# Fitting an antibody to a polyhydroxyalkanoic acid system protein

A surface that mixes oily side chains with exposed backbone poses a double problem: a binder must cover the hydrocarbon while replacing the hydrogen bonds that buried polar groups would have made with water. This site, on a polyhydroxyalkanoic acid system protein from Cellvibrionaceae, was such a surface.

Target sequence: MKEVRVRRQHQLGQQACLEIADKITDGLINRIGGSKSVDGNTIHYKHISGSKGELVATDSALEINVKLGLLVRSLGKTIEQEINEACDKHLG

Starting antibody Fv: VH: EVQLVESGGGLVQPGGSLRLSCAASGYNIRFYIMNWVRQAPGKGLEWVGWILQSLGATTYAADFKRRFTFSLDTSKSTAYLQMNSLRAEDTAVYYCAKFNLQDDDPPSGLDVWGQGTLVTVSS VL: DIQLTQSPSSLSASVGDRVTITCSASQDIGSRLNWYQQKPGKAPKVLIYFASTLESGVPSRFSGSGSGTDFTLTISSLQPEDFATYYCQQLASPYLTFGQGTKVEIK

Computed backbone of the complex, before any changes:
Amino acid sequence: MKEVRVRRQHQLGQQACLEIADKITDGLINRIGGSKSVDGNTIHYKHISGSKGELVATDSALEINVKLGLLVRSLGKTIEQEINEACDKHLG
Amino acid sequence: EVQLVESGGGLVQPGGSLRLSCAASGYNIRFYIMNWVRQAPGKGLEWVGWILQSLGATTYAADFKRRFTFSLDTSKSTAYLQMNSLRAEDTAVYYCAKFNLQDDDPPSGLDVWGQGTLVTVSS
Amino acid sequence: DIQLTQSPSSLSASVGDRVTITCSASQDIGSRLNWYQQKPGKAPKVLIYFASTLESGVPSRFSGSGSGTDFTLTISSLQPEDFATYYCQQLASPYLTFGQGTKVEIK
Repeated sequence: MKEVRVRRQHQLGQQACLEIADKITDGLINRIGGSKSVDGNTIHYKHISGSKGELVATDSALEINVKLGLLVRSLGKTIEQEINEACDKHLG
Repeated sequence: EVQLVESGGGLVQPGGSLRLSCAASGYNIRFYIMNWVRQAPGKGLEWVGWILQSLGATTYAADFKRRFTFSLDTSKSTAYLQMNSLRAEDTAVYYCAKFNLQDDDPPSGLDVWGQGTLVTVSS
Repeated sequence: DIQLTQSPSSLSASVGDRVTITCSASQDIGSRLNWYQQKPGKAPKVLIYFASTLESGVPSRFSGSGSGTDFTLTISSLQPEDFATYYCQQLASPYLTFGQGTKVEIK
């Protein structure tokens, strides 16, 4: 699995979605490490495994795309499960 | 200050077992790749493998996959290398070494090394 | 596995000499090649990342170049502290490999 893609619909608006995306990213960093940077309504995530992610907050959806690093492509399903659990926790 | 200190080396008989320790300080070993590298007397560097505990991922060089096992105890900030079925050719100084944190894919390089611990396998 | 072959295996040089060490990869590795220095009885020390980027604190007399399969480490003016063994190492696969080493000895 080279990429993990998750899209969750909501009715919260872009700013609230961005705050939730920020909490999701902090939770991910706490569980598996990495770092983030914020660029407008997009949060960029980077991991030491070489994996890179984007969390895009829109008025109606949170869009998450993670490109898996070479070292960890076999873990794609595990990472997808972690992302979905974080979305369930923070988006309901 | 990031530091790595290996211990647990010594003299062991062929067919025996030995567990090496790598005590880490100055960072959280759960989130970073820990490598093991060895060097037989008078020889070059040989990569043994790595562990990334937070993702449950390990990779071993083919020659070691069935005899060597990596683990971590994060509460003690210590990585372990369990060596089984040891042979004379396993005689070497064993290093632990950390990748630096980079944005690249894969990680850039081994920026911190321990001092090494000598394992001697002989009758 | 990606094999790395260094040349020469050893060399003798004088202080002030320009020293060139090569590393050839068995397949294209882009720029994913590092260089290490090791002095006797000591752990290796990284000098160069990603073919050409110097580690912090490494003297500017060290430089690296190359991409693809052919890489070079250059010491522009050899100093007494540079007598050591140098290793290249690739990160283009999850299976790291080192070159066999190049020993730089005093003439």

All structures and outcomes here were computed predictions, not laboratory measurements. H: and L: mark the antibody's heavy and light chains, each numbered sequentially; residues without a prefix belong to the target.

At the start, H:Phe31, H:Ser54 and H:Leu55 surrounded Ile32, H:Tyr32 and H:Leu101 met Ile48, and H:Ile33, H:Trp50 and H:Pro107 covered Leu71.

## 1. H:leucine 52 to aspartate

Changing H:leucine 52 to aspartate made predicted affinity far lower. The leucine had only grazed His47, yet with aspartate the antibody could not be placed reliably. A charge may have been costly beside a largely nonpolar patch.

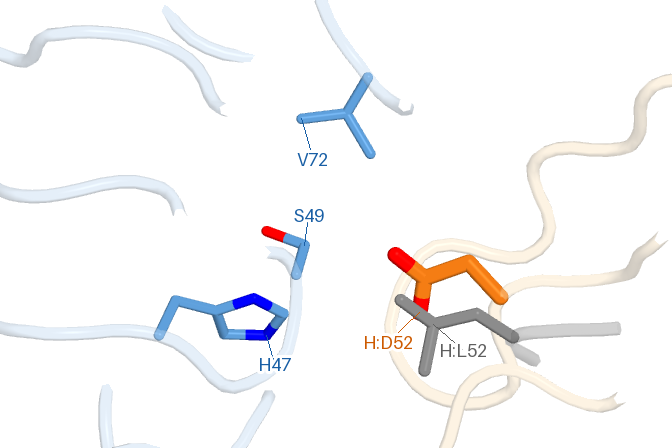
H:leucine 52 to aspartate, with the old side chain gray, the new one orange, and target His47, Ser49 and Val72 blue. Dashes in these pictures mark polar contacts in a single prediction; the text follows the consensus of the predictions, so the two can differ.

## 2. H:aspartate 105 to glutamate

The edit of H:aspartate 105 to glutamate left predicted affinity about the same and was not kept. Aspartate had touched Gly50 and Gly69 and hydrogen-bonded to the Leu70 backbone. The longer glutamate found no lasting partner, suggesting that those contacts were dispensable.

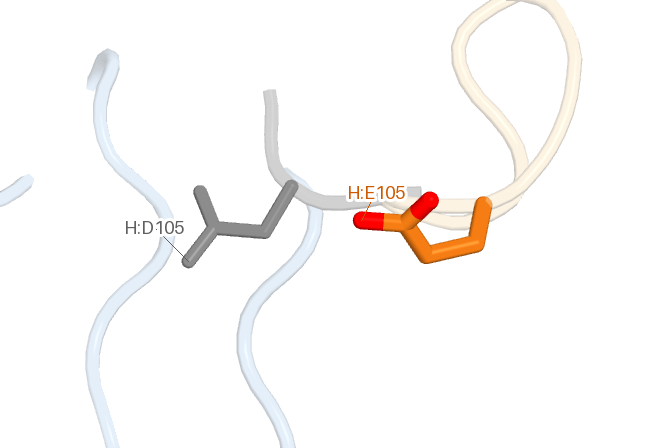
H:aspartate 105 to glutamate, with the old binder overlaid on the new pose and no target residue near enough to draw.

## 3. H:leucine 55 to glutamine

Predicted affinity was lower after changing H:leucine 55 to glutamine. Leucine had rested against Ile32 and Leu75, whereas the variant had no dependable pose. A polar amide probably suited those hydrocarbon neighbors poorly.

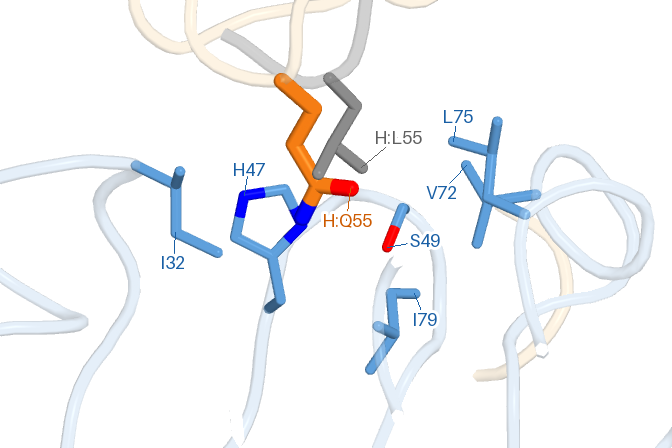
H:leucine 55 to glutamine, with target residues including Ile32, Val72 and Leu75.

## 4. H:phenylalanine 31 to asparagine

Converting H:phenylalanine 31 to asparagine left predicted affinity essentially unchanged, so the starting design stayed. The ring had covered Ile32 and Gly33, while asparagine merely brushed Ile48. That aromatic contact apparently contributed little.

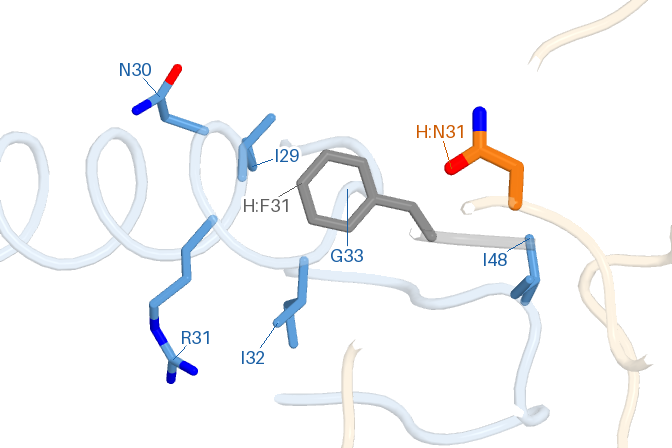
H:phenylalanine 31 to asparagine, with target residues including Ile32, Gly33 and Ile48.

## 5. H:proline 106 to glutamate

Changing H:proline 106 to glutamate gave higher predicted affinity, making this the best design so far. Proline had made no persistent contact. Glutamate lay against Gly50, while H:Pro107 reached Ser49 and H:Phe31 reached Asn30. Glutamate formed no salt bridge, so the benefit may have come from freeing this loop, CDR-H3, from proline's backbone constraint.

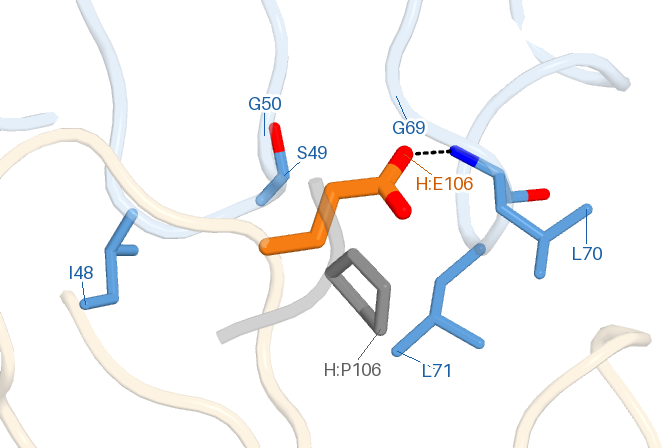
H:proline 106 to glutamate, with target residues including Ser49, Gly50 and Leu70.

## 6. H:aspartate 104 to glycine

Predicted affinity was higher again with H:aspartate 104 changed to glycine, and this became the best design so far, carrying H:Glu106 too. A salt bridge to Lys46 gave way to a backbone-to-backbone hydrogen bond with His47. Next door, H:Asp103 gained contact with Gly34 and hydrogen bonds to Ser35. Small, flexible glycine plausibly let the loop settle against the target's strands.

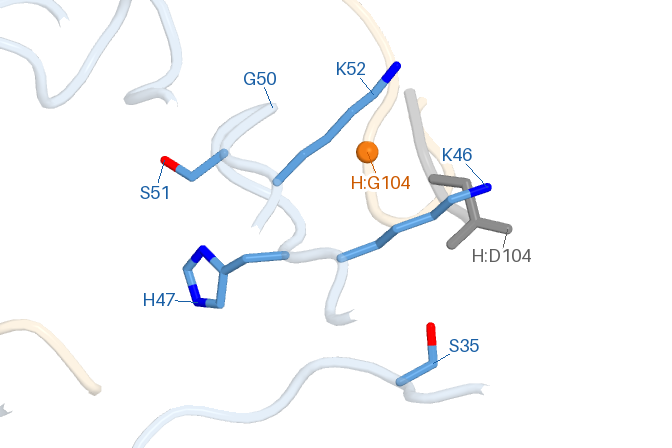
H:aspartate 104 to glycine, with target residues including Ser35, Lys46 and His47.

## 7. H:leucine 55 to arginine and H:glycine 104 to glutamine

Together, H:leucine 55 to arginine and H:glycine 104 to glutamine gave far lower predicted affinity than design 6. Leucine had contacted Ile32 and His47, and glycine had bonded to the His47 backbone. No trustworthy pose emerged, and this design alone could not apportion the loss.

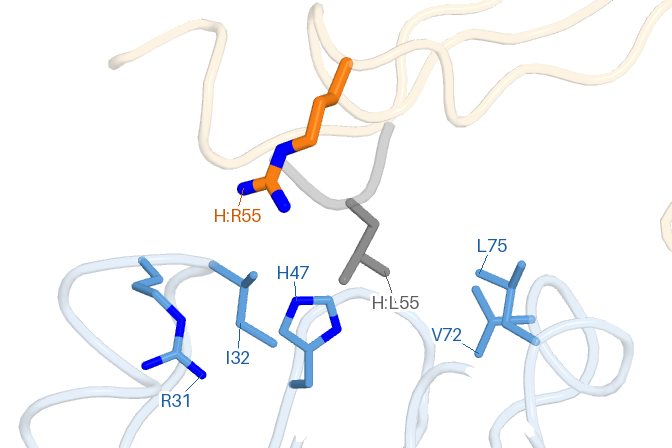
H:leucine 55 to arginine, with the variant overlaid on the earlier pose near target Ile32, His47 and Leu75.

## 8. H:leucine 52 to glycine and L:serine 93 to glutamate

Pairing H:leucine 52 to glycine with L:serine 93 to glutamate made predicted affinity much lower. Glycine gave up leucine's contact with Ile48, which H:Tyr32 also lost, while the light-chain position skimmed Leu70 before and after. Uncovering Ile48 was a plausible cause, although neither edit was tested alone.

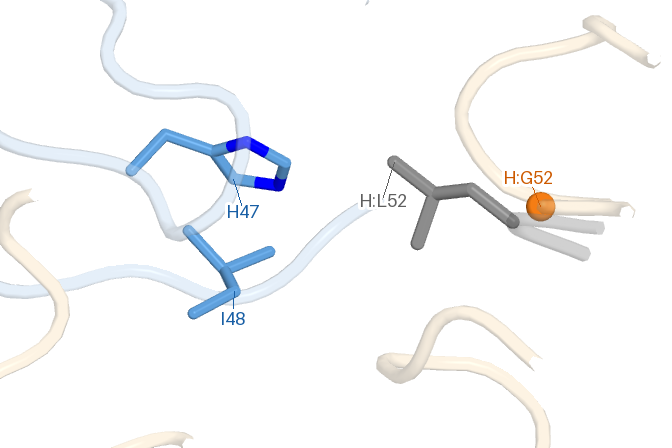
H:leucine 52 to glycine beside target His47 and Ile48.

## 9. H:phenylalanine 99 to leucine

Lower predicted affinity followed the edit of H:phenylalanine 99 to leucine. Both side chains only grazed Leu71, but H:Leu52 left Ile48 and H:Asp103 lost Gly34 and its Ser35 backbone bond. The ring may have supported the surrounding loops.

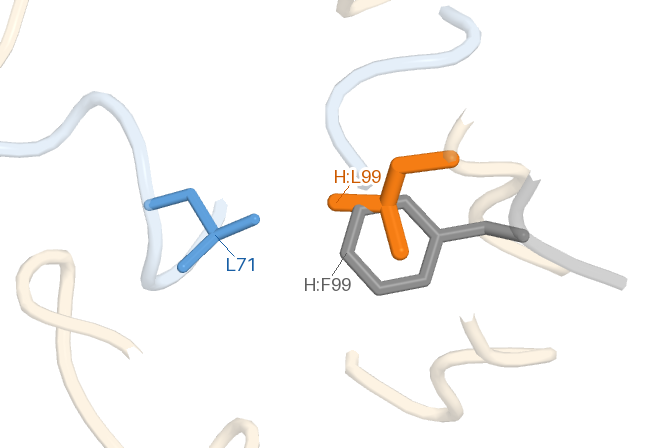
H:phenylalanine 99 to leucine beside target Leu71.

## 10. L:arginine 32 to tyrosine

With L:arginine 32 changed to tyrosine, predicted affinity was lower. Neither residue consistently touched the target, so direct contacts did not explain the result. Elsewhere, H:Leu52 and H:Leu101 both lost Ile48, hinting at an indirect effect.

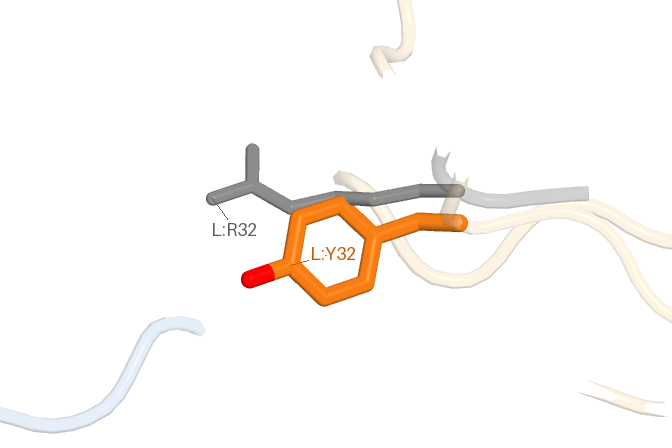
L:arginine 32 to tyrosine, with no target residue near enough to draw.

## 11. H:leucine 55 to arginine

On its own, H:leucine 55 to arginine gave far lower predicted affinity. Contacts with Ile32 and His47 were exchanged for a salt bridge to Glu82, outside the original site, and H:Arg30 and H:Ser54 lost bonds to the backbone of Arg31 and Ile32, respectively. The new charge pair apparently could not repay the disruption.

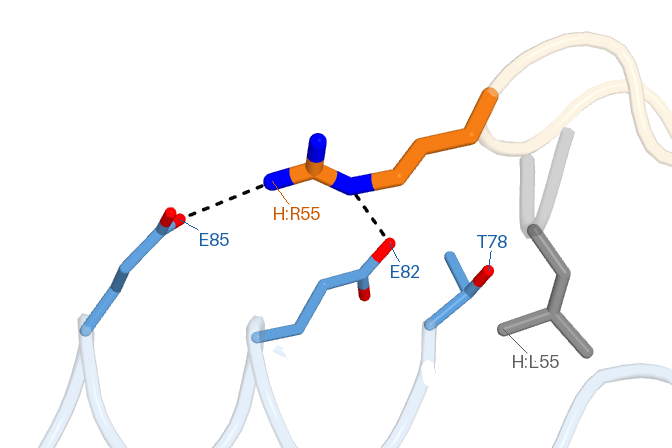
H:leucine 55 to arginine, with the old binder overlaid on the new pose near target Thr78, Glu82 and Glu85.

## 12. H:aspartate 103 to serine

Changing H:aspartate 103 to serine lowered predicted affinity. Aspartate had nestled among Gly34, Lys46 and His47, hydrogen-bonding to Ser35 and to the backbones of Ser35 and Ile48. Serine held none of these, and H:Gly104 lost its His47 bond. A short hydroxyl probably could not replace a carboxylate, which accepts hydrogen bonds from several directions.

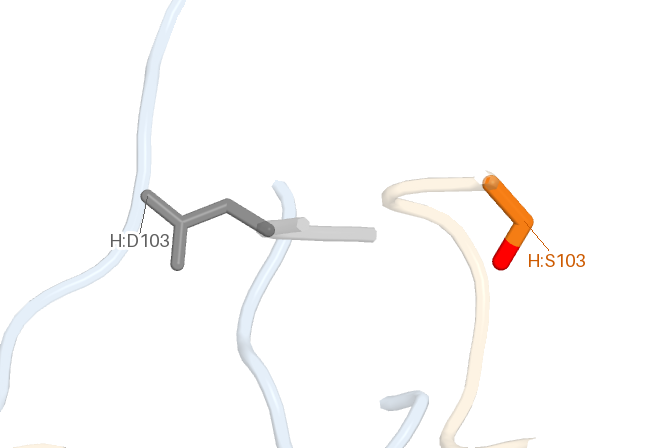
H:aspartate 103 to serine, with the old binder overlaid on the new pose and no target residue within drawing range.

## 13. H:proline 107 to tyrosine

The design changing H:proline 107 to tyrosine had lower predicted affinity. Proline had lain against Leu70 and Leu71. Tyrosine kept Leu71 and bonded to the Ser49 backbone, but H:Asp103 lost Gly34 and Ser35. Accommodating the larger ring may have shifted the loop.

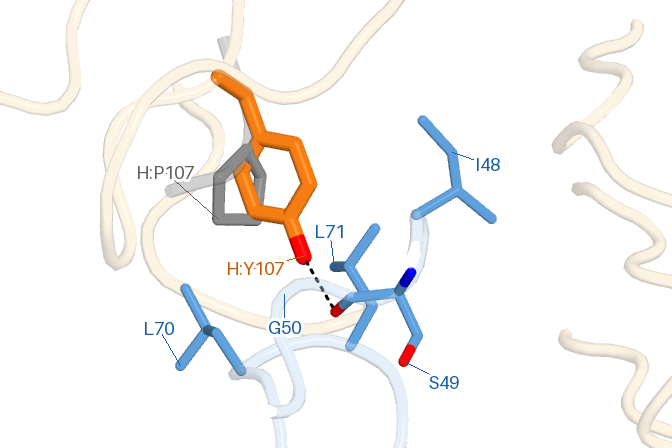
H:proline 107 to tyrosine, with target residues including Ser49, Leu70 and Leu71.

## 14. H:arginine 30 to glutamate and L:leucine 91 to tyrosine

Combining H:arginine 30 to glutamate with L:leucine 91 to tyrosine left predicted affinity far lower. Arginine's hydrogen bonds to the Asn30 and Arg31 backbone vanished, while the light-chain position stayed in marginal contact with Leu70 and Leu71. Glutamate's inability to donate to backbone carbonyls offered an explanation, but the tyrosine could also have contributed.

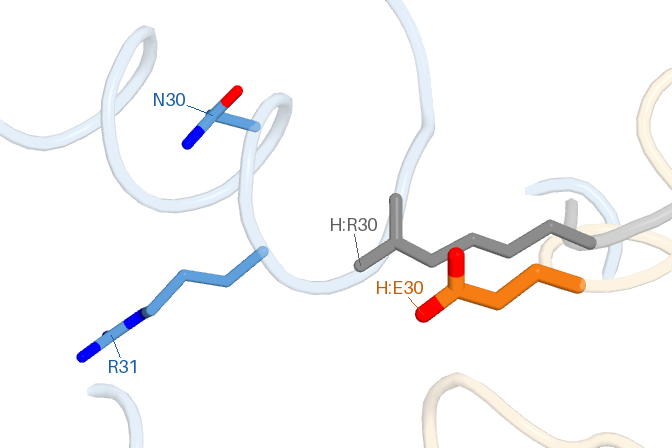
H:arginine 30 to glutamate beside target Asn30 and Arg31.

## 15. H:leucine 52 to isoleucine

After the edit of H:leucine 52 to isoleucine, predicted affinity was lower. Leucine had pressed against Ile48; isoleucine only brushed Val72, and H:Tyr32 lost Ile48 too. Since these isomers are similarly oily, the position of the branch seemed to matter.

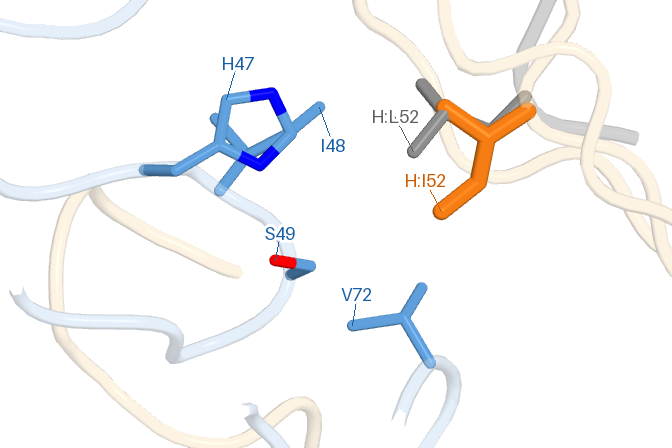
H:leucine 52 to isoleucine near target His47, Ile48, Ser49 and Val72.

## 16. H:tryptophan 50 to leucine and H:leucine 52 to valine

The edits H:tryptophan 50 to leucine and H:leucine 52 to valine jointly lowered predicted affinity. H:Leu50 retained tryptophan's contact with Leu71, but H:Val52 met Val72 instead of Ile48. Valine, like isoleucine, branches close to the backbone and may have shared its difficulty, although losing tryptophan could also have mattered.

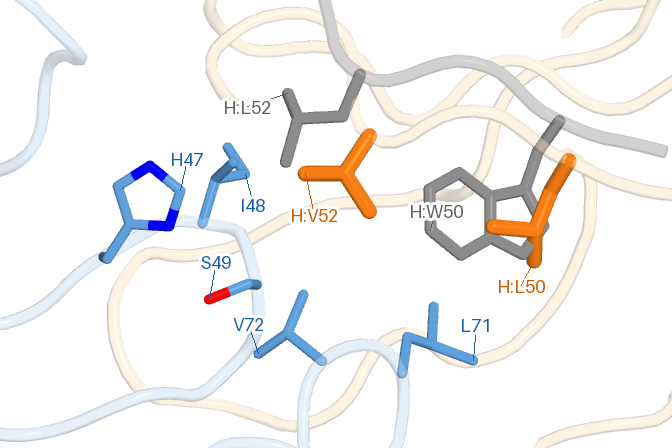
H:tryptophan 50 to leucine and H:leucine 52 to valine, with target residues including Ile48, Leu71 and Val72.

## 17. H:glycine 104 to glutamate

Changing H:glycine 104 to glutamate gave lower predicted affinity than design 6, still the best design so far. The His47 backbone bond disappeared, glutamate found no stable partner, and H:Asp103 lost Gly34 and its Ser35 backbone bond. As with aspartate earlier, a side chain here seemed to hinder close approach.

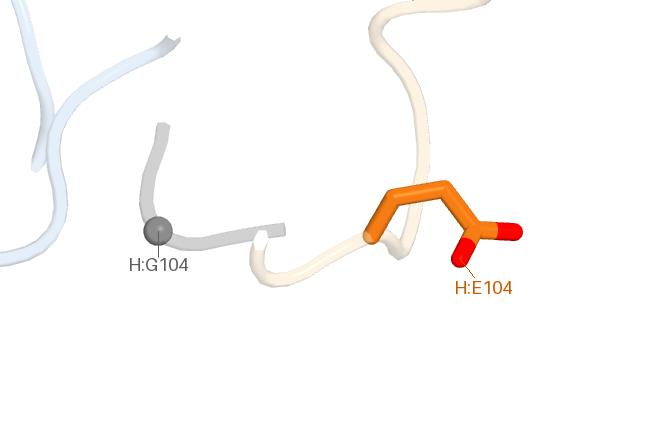
H:glycine 104 to glutamate, with the old binder overlaid on the new pose and no target residue close enough to show.

## 18. H:leucine 101 to serine and H:glutamine 102 to glutamate

Together, H:leucine 101 to serine and H:glutamine 102 to glutamate gave higher predicted affinity, and both were kept. Serine preserved leucine's contact with Ile48; glutamate grazed Ile48, as glutamine had, and also His47. H:Glu106 gained contacts with Gly69 and Leu70, including a bond to the Leu70 backbone, although H:Leu52 lost Ile48 and H:Ser54 its Ile32 bond. The loop may have settled more favorably, but neither edit could be credited alone.

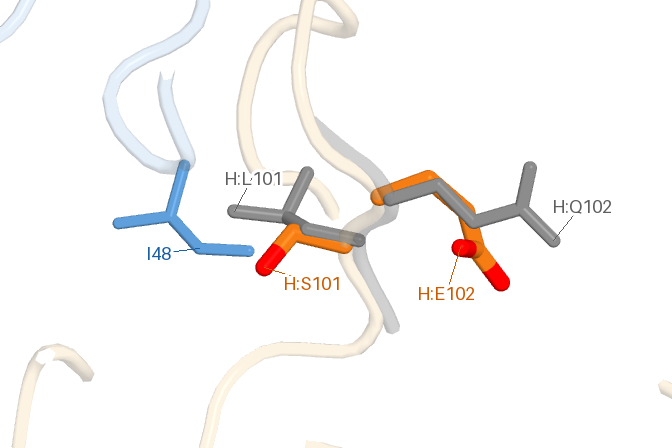
H:leucine 101 to serine and H:glutamine 102 to glutamate beside target Ile48.

## What the predictions favored

Design 18 was best overall, carrying H:Ser101, H:Glu102, H:Gly104 and H:Glu106. Its predicted affinity was far higher than at the start, and its interface was modelled with moderate confidence.

Final sequence: VH: EVQLVESGGGLVQPGGSLRLSCAASGYNIRFYIMNWVRQAPGKGLEWVGWILQSLGATTYAADFKRRFTFSLDTSKSTAYLQMNSLRAEDTAVYYCAKFNSEDGDEPSGLDVWGQGTLVTVSS VL: DIQLTQSPSSLSASVGDRVTITCSASQDIGSRLNWYQQKPGKAPKVLIYFASTLESGVPSRFSGSGSGTDFTLTISSLQPEDFATYYCQQLASPYLTFGQGTKVEIK

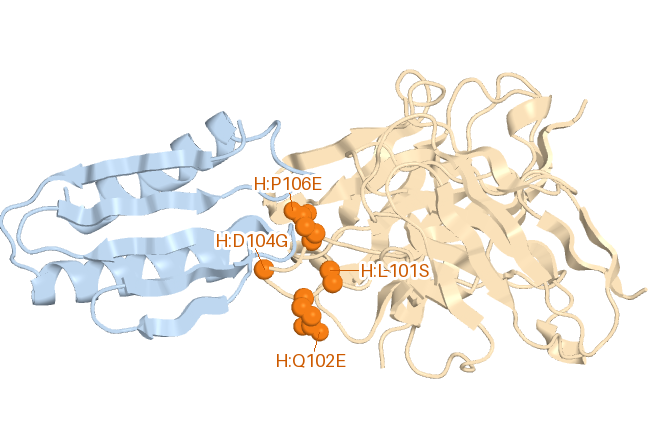
The final complex, with the target pale blue, the binder pale orange and side chains that differ from the start as orange spheres.

The predictions favored a CDR-H3 able to reach the target's backbone: a carboxylate at H:103 for Ser35 and Ile48, glycine at H:104 against His47, and glutamate over proline at H:106 near Leu70. Serine and glutamate at H:101 and H:102 were favored as a pair. A donor such as H:Arg30 appeared to suit the helix backbone, though it was never edited alone.

Around these bonds, the predictions favored well-shaped nonpolar residues: leucine at H:52, leucine at H:55 against Ile32 and Leu75, and H:Phe99, H:Pro107 and, less certainly, H:Trp50 around Leu71. They also preferred arginine to tyrosine at L:32. They disfavored charge or early branching at H:52, polar or charged replacements at H:55, acidic side chains at H:104 and a bulky ring at H:107, even where a replacement made a new bond of its own.